Building a nanobody against a Trametes EF-hand protein, swap by swap

The target is an EF-hand domain-containing protein from the fungus Trametes, possibly one domain of it.

Target sequence: MSFYLKHRNFKVMASIFKISTGDRHSIRWEDFVHTMSALGFRYSTNKGSQRTFKPRRSELKPNFRCHEERQLDAYRQDVIAPKLTAHFGWTASSFKLKQ

Starting nanobody, with both chains numbered sequentially as shown: QVQLQESGGGLVQPGGSLRLSCIASGRLSSIIAVGWFRQVPGKERTFVSGIDLRSGNTYYVNSVKGRFTISRDRAKNTVYLQMNSLKPEDTAVYYCAALDRETSDFYWGQGTQVTVSS

Modelled complex:
Amino acid sequence: MSFYLKHRNFKVMASIFKISTGDRHSIRWEDFVHTMSALGFRYSTNKGSQRTFKPRRSELKPNFRCHEERQLDAYRQDVIAPKLTAHFGWTASSFKLKQ
Amino acid sequence: QVQLQESGGGLVQPGGSLRLSCIASGRLSSIIAVGWFRQVPGKERTFVSGIDLRSGNTYYVNSVKGRFTISRDRAKNTVYLQMNSLKPEDTAVYYCAALDRETSDFYWGQGTQVTVSS
């Protein structure tokens, strides 16, 4: 399954999954949340810094949880990528730029 | 609630092989994936390989593709990492990690040292 994302959202996923050489950059939390919304998730807060991304159609996808950070640096992205792959089967090939 | 016990590390010459094991125990019903990270002193842990416990799909970082193979024995709650054609740059502490679907966090083992040296 492929997602077609506008530039703003595509840049986020391209960084996380290293779609092309040089795509890796620090990601603002707000941009990560905006991208997950475009991918079909509602965003909600939990205790402390814990945040939940709940699919709008819950029978299709599990919830994804992570701790909020102002910036997702390269290390956080390298930890997040395998988590997203395990939850949703996403890889670099899952995302394409919407024209 | 999840305990991971790694084994199989050691000293090996370049070109050699090692097989790492990770035995999982405790409350495993929410664990959706098991994998391996490695850490070199002064650097952060980096992903090496993972296996999705539902689909059986396997994943590898590019630098280990074709040399490392992840597998599992469901009956023993054990995940293996077969490491062939080892290089000095593979020298690291290897950590088993189990991903909890409910929290989206990893449980970590204690680490096992792998040293590739002539």

Every structure here is a computed model, and whether a change helps, hurts or leaves binding alone is likewise a computed judgment, not a measurement.

1. Q: Is the I32P + L99P mutant, with one swap in CDR1 and one in CDR3, a poorer binder of the target than the parent (the best design so far, here the starting one)?
A: Yes, a far poorer binder, by prediction. In the parent, the binder's Ile32 rests against the target's Ala86 and His87, and its Leu99 lies against Lys83 and His87. With both prolines in place, the model gives no placement reliable enough to read new contacts from. Proline is rigid and restricts the backbone, so it may disturb the shape of either loop, though the pair cannot say which one matters more. The parent stays as it was.

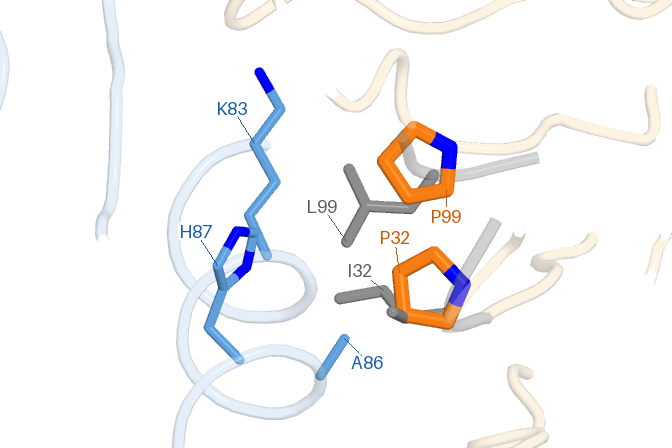
I32P and L99P, old side chains in gray and new ones in orange, with the variant laid onto the earlier pose near the target's Lys83, Ala86 and His87 in blue. In every panel, a dashed line is a polar contact in that particular model; the description keeps to bonds found in a majority of the models.

2. Q: Describe the change in predicted affinity resulting from A33F + R101Q, one swap in CDR1 and one in CDR3.
A: Predicted affinity rises, and this mutant becomes the new parent. Ala33 made only slight contact with the target's Ala86, while Phe33 lies firmly against it. Position 101 touches Pro62 both before and after. Nearby, the binder's Arg54 side chain gains hydrogen bonds to the backbone of Ala86 and His87, while Ile32 loses most of its contact with those two residues and Leu99 lets go of Lys83. A larger hydrophobic side chain at 33 plausibly suits Ala86, but the two swaps came together, so neither can claim the gain.

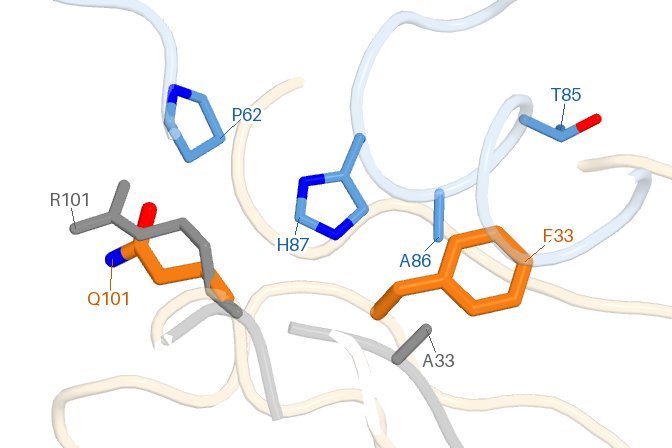
A33F and R101Q beside the target's Pro62, Thr85, Ala86 and His87.

3. Q: Would L28I, a swap in CDR1, make the binder better?
A: Probably not; it looks much worse. That is hard to read from the interface, because residue 28 has no lasting contact with the target before or after. The one recorded change is elsewhere: the binder's Phe106 now also reaches Pro82, which hardly looks like damage. Leucine and isoleucine are both hydrophobic and the same size, differing in where they branch, so an effect on the loop's own packing is possible, but the contacts do not show it. The parent is unchanged.

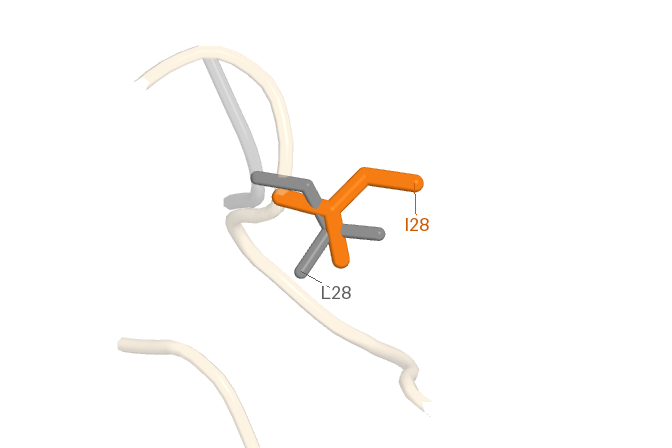
L28I, with the old binder laid onto the new pose; no target residue is close enough to be drawn.

4. Q: Could you please describe how the S55D mutant, changed in CDR2, fares against the target compared with the parent?
A: It is predicted to fare far worse. Neither Ser55 nor Asp55 holds a contact with the target, and no other contact is seen to change. The swap puts a negative charge where there was a small neutral side chain, yet nothing in the modelled interface explains so large a drop. The parent carries on with Ser55.

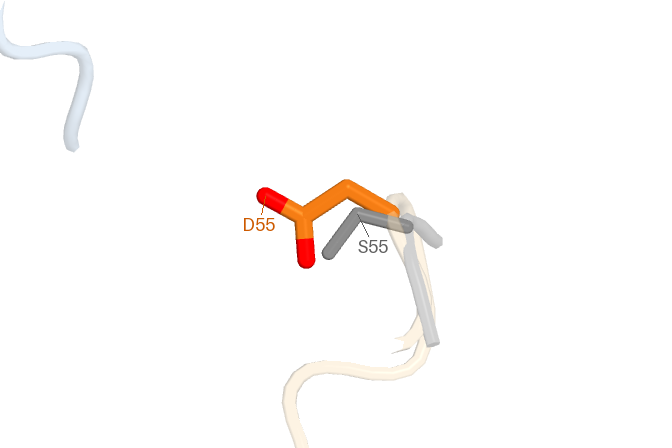
S55D, with the old binder laid onto the new pose; no target residue is close enough to be drawn.

5. Q: Would Y59K + S104Y + F106Y, one swap in CDR2 and two in CDR3, strengthen how the binder grips the target?
A: No, the grip is predicted to weaken greatly. The parent's Tyr59 lies against the target's Thr85, Gly89 and Thr91, and Phe106 against Lys83. Ser104 does the most: it touches Phe64, Arg65 and His87, its side chain hydrogen-bonds to His87 and to the backbone of Arg65, and its own backbone bonds to Lys83. The mutant's pose is too uncertain to show what replaces all this. A bulky tyrosine in place of small Ser104 may not fit, but three swaps at once leave the blame shared. The parent is kept.

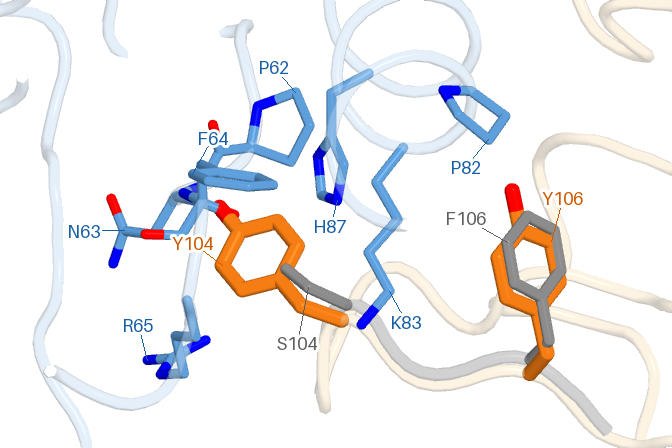
S104Y and F106Y, with the variant laid onto the earlier pose, near the target's Pro62, Asn63, Phe64, Arg65, Pro82, Lys83 and His87.

6. Q: Is the S55N + Q101R + S104A mutant, with one swap in CDR2 and two in CDR3, a poorer binder of the target than the parent?
A: Yes, a far poorer one, according to the model. Ser55 has no contact to lose, and Gln101 sits against the target's Pro62. Ser104 is the busy residue, and alanine cannot make its side-chain hydrogen bonds to His87 and the Arg65 backbone. That loss is a likely contributor, but the pose is unreliable and the other two swaps cannot be cleared. The parent holds its place.

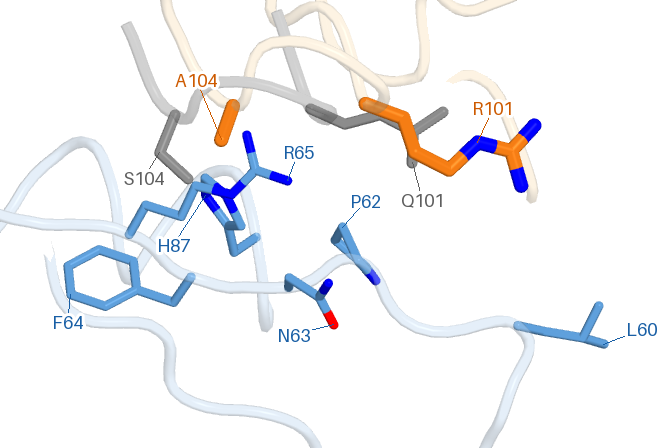
Q101R and S104A near the target's Leu60, Pro62, Asn63, Phe64, Arg65 and His87.

7. Q: Describe the change in predicted affinity resulting from I32S + F33L, two neighboring swaps in CDR1.
A: Predicted affinity falls a long way. Leu33 still rests on the target's Ala86, as Phe33 did, and Ser32 keeps only a faint touch there, without the parent's faint touch on His87. Around them, Arg54 gives up its bond to the His87 backbone, Tyr59 loses Thr91, and Leu99 trades Ala86 for Lys83, while Phe106 gains Val79. Both swaps shrink the hydrophobic surface of CDR1, which may loosen this patch, though their shares cannot be separated. The parent keeps Ile32 and Phe33.

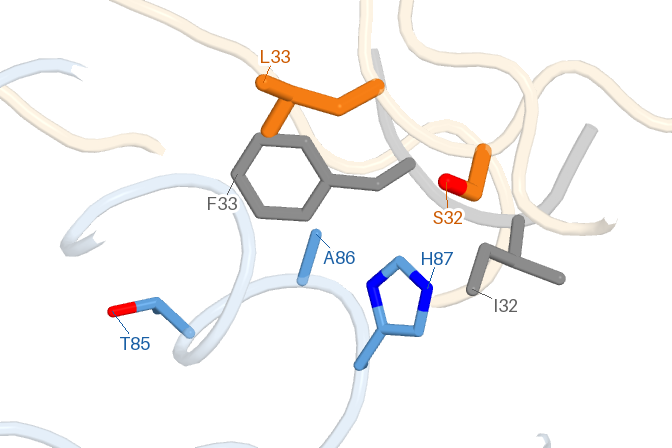
I32S and F33L beside the target's Thr85, Ala86 and His87.

8. Q: Would S104A, a single swap in CDR3, make the binder better?
A: Probably not; it looks much worse. Here Ser104 is tested alone. Its side chain hydrogen-bonds to the target's His87 and to the backbone of Arg65, and alanine, lacking the hydroxyl, can do neither. Losing those bonds is the likeliest reason for the predicted drop, although the mutant has no dependable pose to confirm it. The serine remains in the parent.

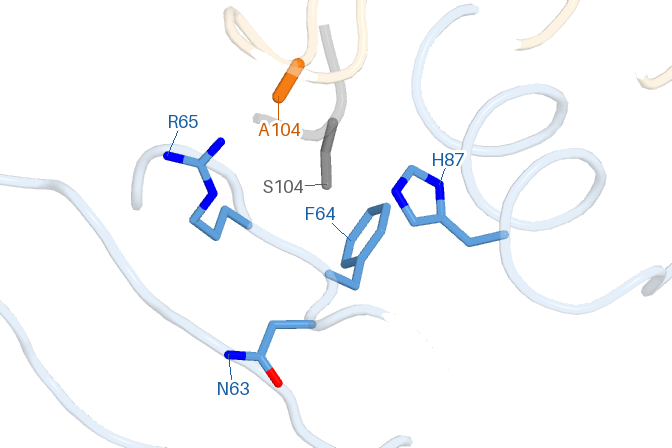
S104A near the target's Asn63, Phe64, Arg65 and His87.

9. Q: Could you please describe how the N57S mutant, changed in CDR2, fares against the target compared with the parent?
A: It is predicted to fare about equally. Residue 57 makes no lasting contact with the target as either asparagine or serine, and both are small, polar and uncharged, so a quiet result makes sense. Phe106 does pick up contact with Pro82, with no clear benefit in the prediction. The swap is not carried forward, so the parent keeps Asn57.

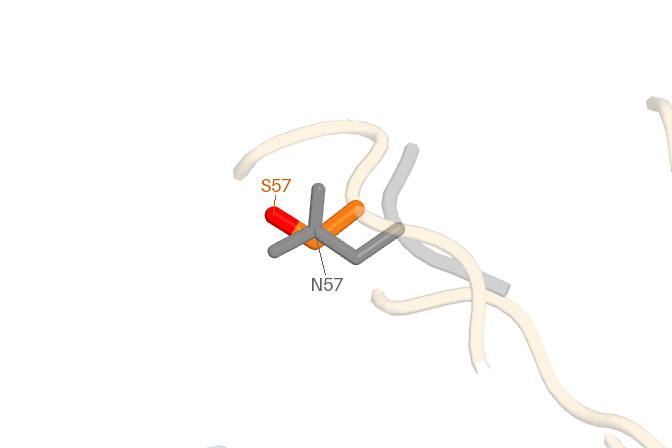
N57S; no target residue is close enough to be drawn.

10. Q: Would V34I + S55D + N57S, one swap in CDR1 and two in CDR2, strengthen how the binder grips the target?
A: Yes, binding is predicted to strengthen, and all three swaps pass into the new parent. None of the three positions has a lasting contact with the target, before or after. Phe106 gains Pro82, but it did so with N57S alone, which changed little. S55D alone looked far worse, so its effect seems to depend on its company. V34I has not been tried by itself, and the contacts do not reveal where the gain comes from.

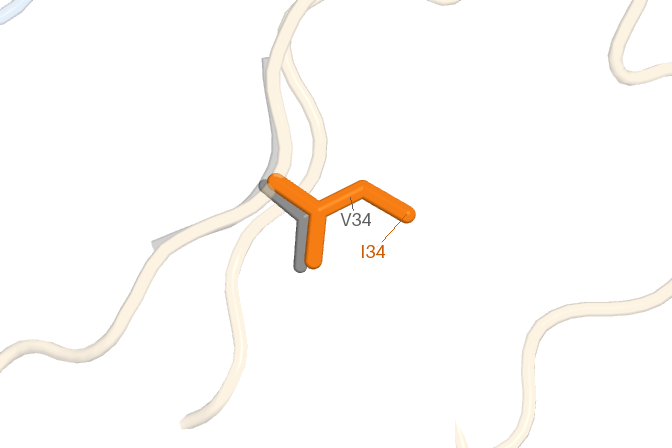
V34I in CDR1; no target residue is close enough to be drawn.

11. Q: Is the I32D + L99V + F106V mutant, with one swap in CDR1 and two in CDR3, a poorer binder of the target than the parent?
A: Yes, a far poorer binder is expected. The parent's Leu99 lies against the target's Ala86 and His87, Phe106 covers Pro82 and Lys83, and Ile32 brushes Ala86 and His87. The mutant has no pose firm enough to show what remains. Each swap either trims hydrophobic surface or, at 32, replaces it with charge, which probably suits this patch badly; the individual costs stay unknown. The parent does not change.

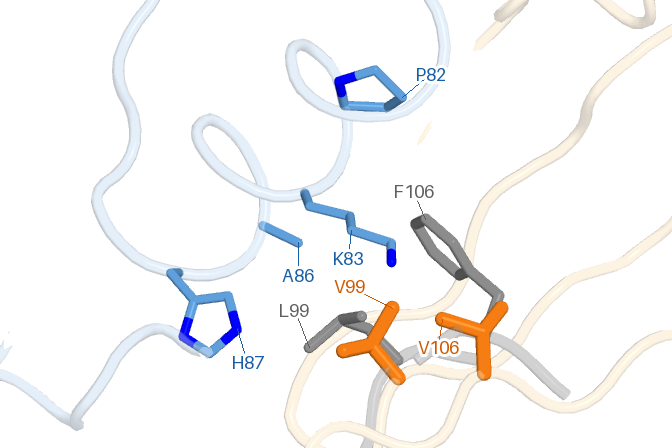
L99V and F106V, with the variant laid onto the earlier pose, near the target's Pro82, Lys83, Ala86 and His87.

12. Q: Describe the change in predicted affinity resulting from S57D + Q101A + E102D, one swap in CDR2 and two in CDR3.
A: Predicted affinity falls steeply, yet the contacts look almost untouched. Residue 57 still has no partner on the target. Ala101 grazes Pro62, Asn63 and His87 as Gln101 did, and adds Arg65. Asp102 keeps the hydrogen bond from its backbone to Arg65, as expected of a bond that does not use the side chain. The modelled interface therefore does not explain the drop, and the three swaps cannot be told apart. The parent stands.

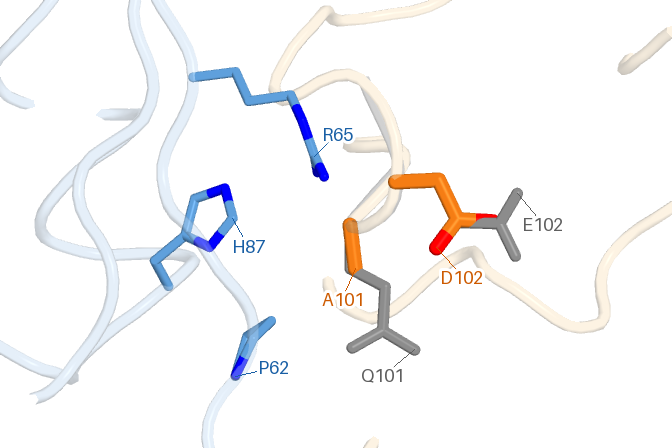
Q101A and E102D near the target's Pro62, Arg65 and His87.

13. Q: Would F106D, a single swap in CDR3, make the binder better?
A: Probably not; it looks much worse. Phe106 lies against the target's Pro82 and Lys83. An aspartate might seem welcome beside a positively charged lysine, but it is small and polar and gives up the broad aromatic surface, which is the likely cost. The mutant's own pose is too unsure to show more. Phe106 stays in the parent.

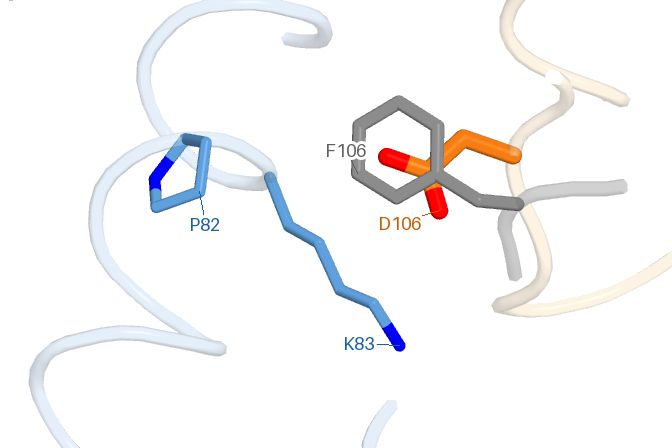
F106D beside the target's Pro82 and Lys83.

14. Q: Could you please describe how the I32R + R54P + Y59R mutant, with one swap in CDR1 and two in CDR2, fares against the target compared with the parent?
A: It is predicted to fare far worse. Arg32 loses the faint touch Ile32 had on Ala86 and His87. Pro54 cannot replace the side-chain hydrogen bonds that Arg54 makes to the backbone of those same residues. Arg59 does gain bonds to the backbone of Thr85 and Ala86, but gives up Tyr59's contact with Thr91. Further off, Glu44 leaves Tyr75 for a salt bridge with Lys18, and Phe47 moves from Pro82 to Thr85. The new bonds apparently do not repay the losses, whose shares are unknown. The parent is retained.

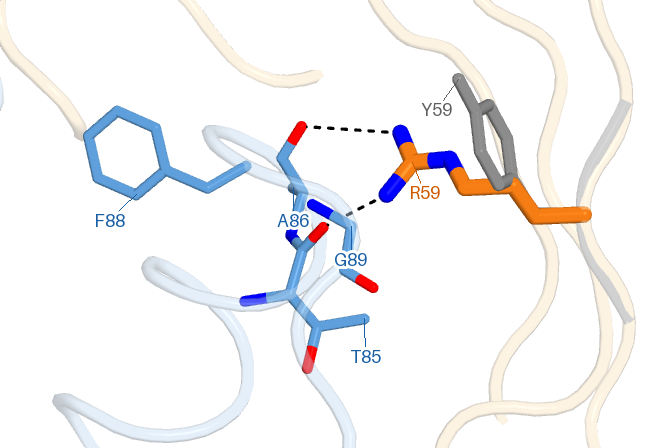
Y59R, with the old binder laid onto the new pose, near the target's Thr85, Ala86, Phe88 and Gly89.

15. Q: Would I32F + F106E, one swap in CDR1 and one in CDR3, strengthen how the binder grips the target?
A: No, the grip is predicted to weaken greatly. Phe106 covers Pro82 and Lys83 in the parent, while Ile32 only grazes Ala86 and His87. No trustworthy pose emerges for the mutant. Glutamate, like aspartate, brings charge but no aromatic surface, so the loss at 106 probably matters, though I32F may add to it. The parent remains in place.

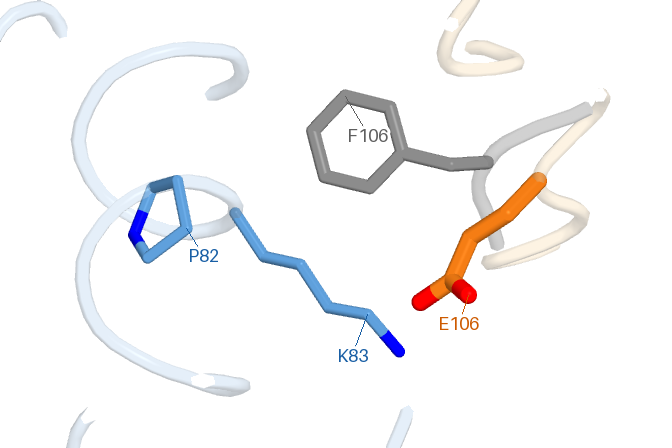
F106E, with the variant laid onto the earlier pose, near the target's Pro82 and Lys83.

16. Q: Is the D105E mutant, changed at one position in CDR3, a poorer binder of the target than the parent?
A: No, it is predicted to be a better binder, and it becomes the new parent. Asp105 forms a salt bridge with the target's Lys83, and Glu105 forms one too. The charge is the same and the side chain slightly longer, so the extra reach may suit the lysine better. That is an inference, since the contact itself reads the same before and after.

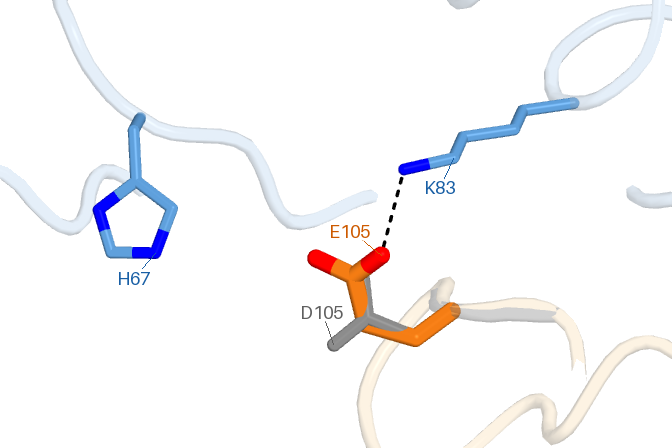
D105E near the target's His67 and Lys83.

17. Q: Describe the change in predicted affinity resulting from L99Q, a single swap in CDR3.
A: Predicted affinity falls sharply. Leu99 rests against the target's Ala86 and His87. Gln99 instead hydrogen-bonds to Glu69, in a model where the whole binder sits differently on the target. Replacing a hydrophobic side chain with a polar one probably removes part of what favors the original placement, and the new bond does not appear to make up for it. The parent keeps Leu99.

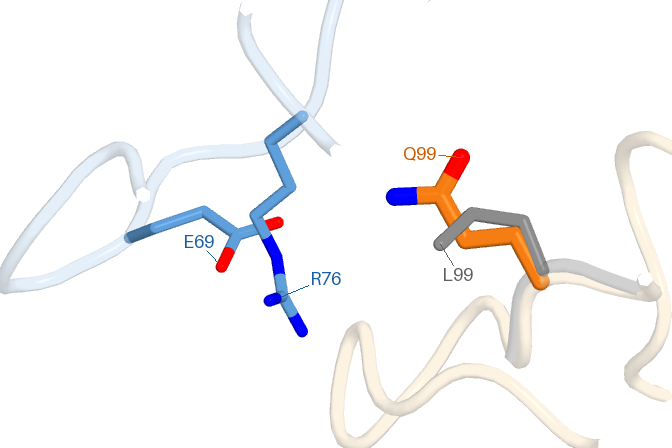
L99Q, with the old binder laid onto the new pose, near the target's Glu69 and Arg76.

18. Q: Would R54A + F106Y, one swap in CDR2 and one in CDR3, make the binder better?
A: Probably not; it looks much worse. Alanine cannot make the side-chain hydrogen bonds that Arg54 sends to the backbone of Ala86 and His87, a plausible source of loss. Tyr106 stays aromatic but adds a polar hydroxyl where Phe106 meets Pro82 and Lys83. No reliable pose shows how either new residue sits, and the two effects cannot be split. The parent is unchanged.

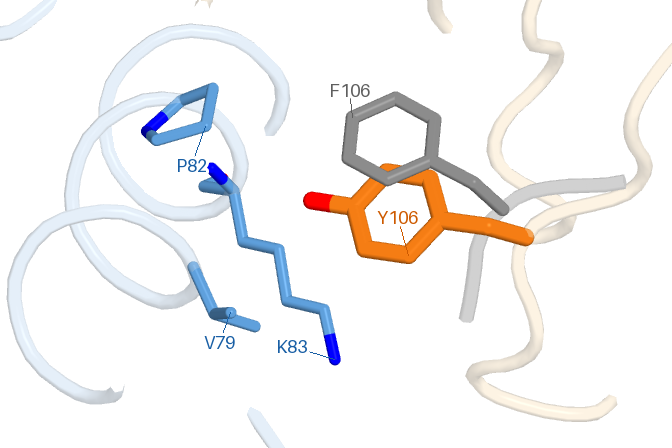
F106Y, with the variant laid onto the earlier pose, near the target's Val79, Pro82 and Lys83.

The best design overall is the D105E mutant, which also carries A33F, V34I, S55D, N57S and R101Q. It is predicted to bind far better than the starting nanobody.

Final sequence: QVQLQESGGGLVQPGGSLRLSCIASGRLSSIIFIGWFRQVPGKERTFVSGIDLRDGSTYYVNSVKGRFTISRDRAKNTVYLQMNSLKPEDTAVYYCAALDQETSEFYWGQGTQVTVSS

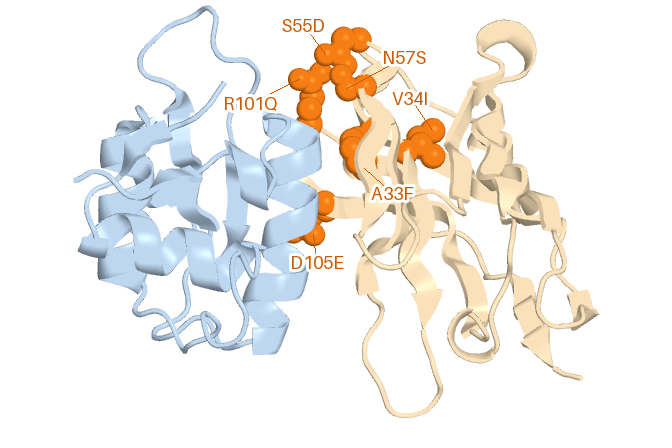
The whole final complex, target in pale blue and binder in pale orange, with the side chains that differ from the start as orange spheres.

What does this target want from a binder? The predictions favor a mostly hydrophobic surface over the target's Pro82 to His87 stretch, tied down by a few well-placed polar contacts.

The clearest lessons come from swaps tried alone. Position 104 favors serine, small and able to hydrogen-bond to His87 and the Arg65 backbone; alanine looks far worse. Position 106 favors phenylalanine against Pro82 and Lys83. Aspartate there looks far worse, and mutants carrying valine, tyrosine or glutamate also fell, though always with other swaps. Position 99 favors leucine against Ala86 and His87, with glutamine a poor substitute. Position 105 favors an acid facing Lys83, and glutamate over aspartate.

Other positions carry more doubt. Phenylalanine at 33, against Ala86, arrived in a gain shared with R101Q. Arginine at 54 and tyrosine at 59 make good contacts, and every mutant that replaced them looked far worse, but never through one swap alone. The same holds for isoleucine at 32, whose own contact is slight.

The predictions advise against giving up hydrophobic surface at 99 or 106 for polar or charged groups, and against removing the hydroxyl at 104. They also urge care away from the contacts: L28I looks costly without touching the target, and S55D looks harmful alone yet sits within a better trio. Residues outside the interface still deserve testing, both singly and in combination.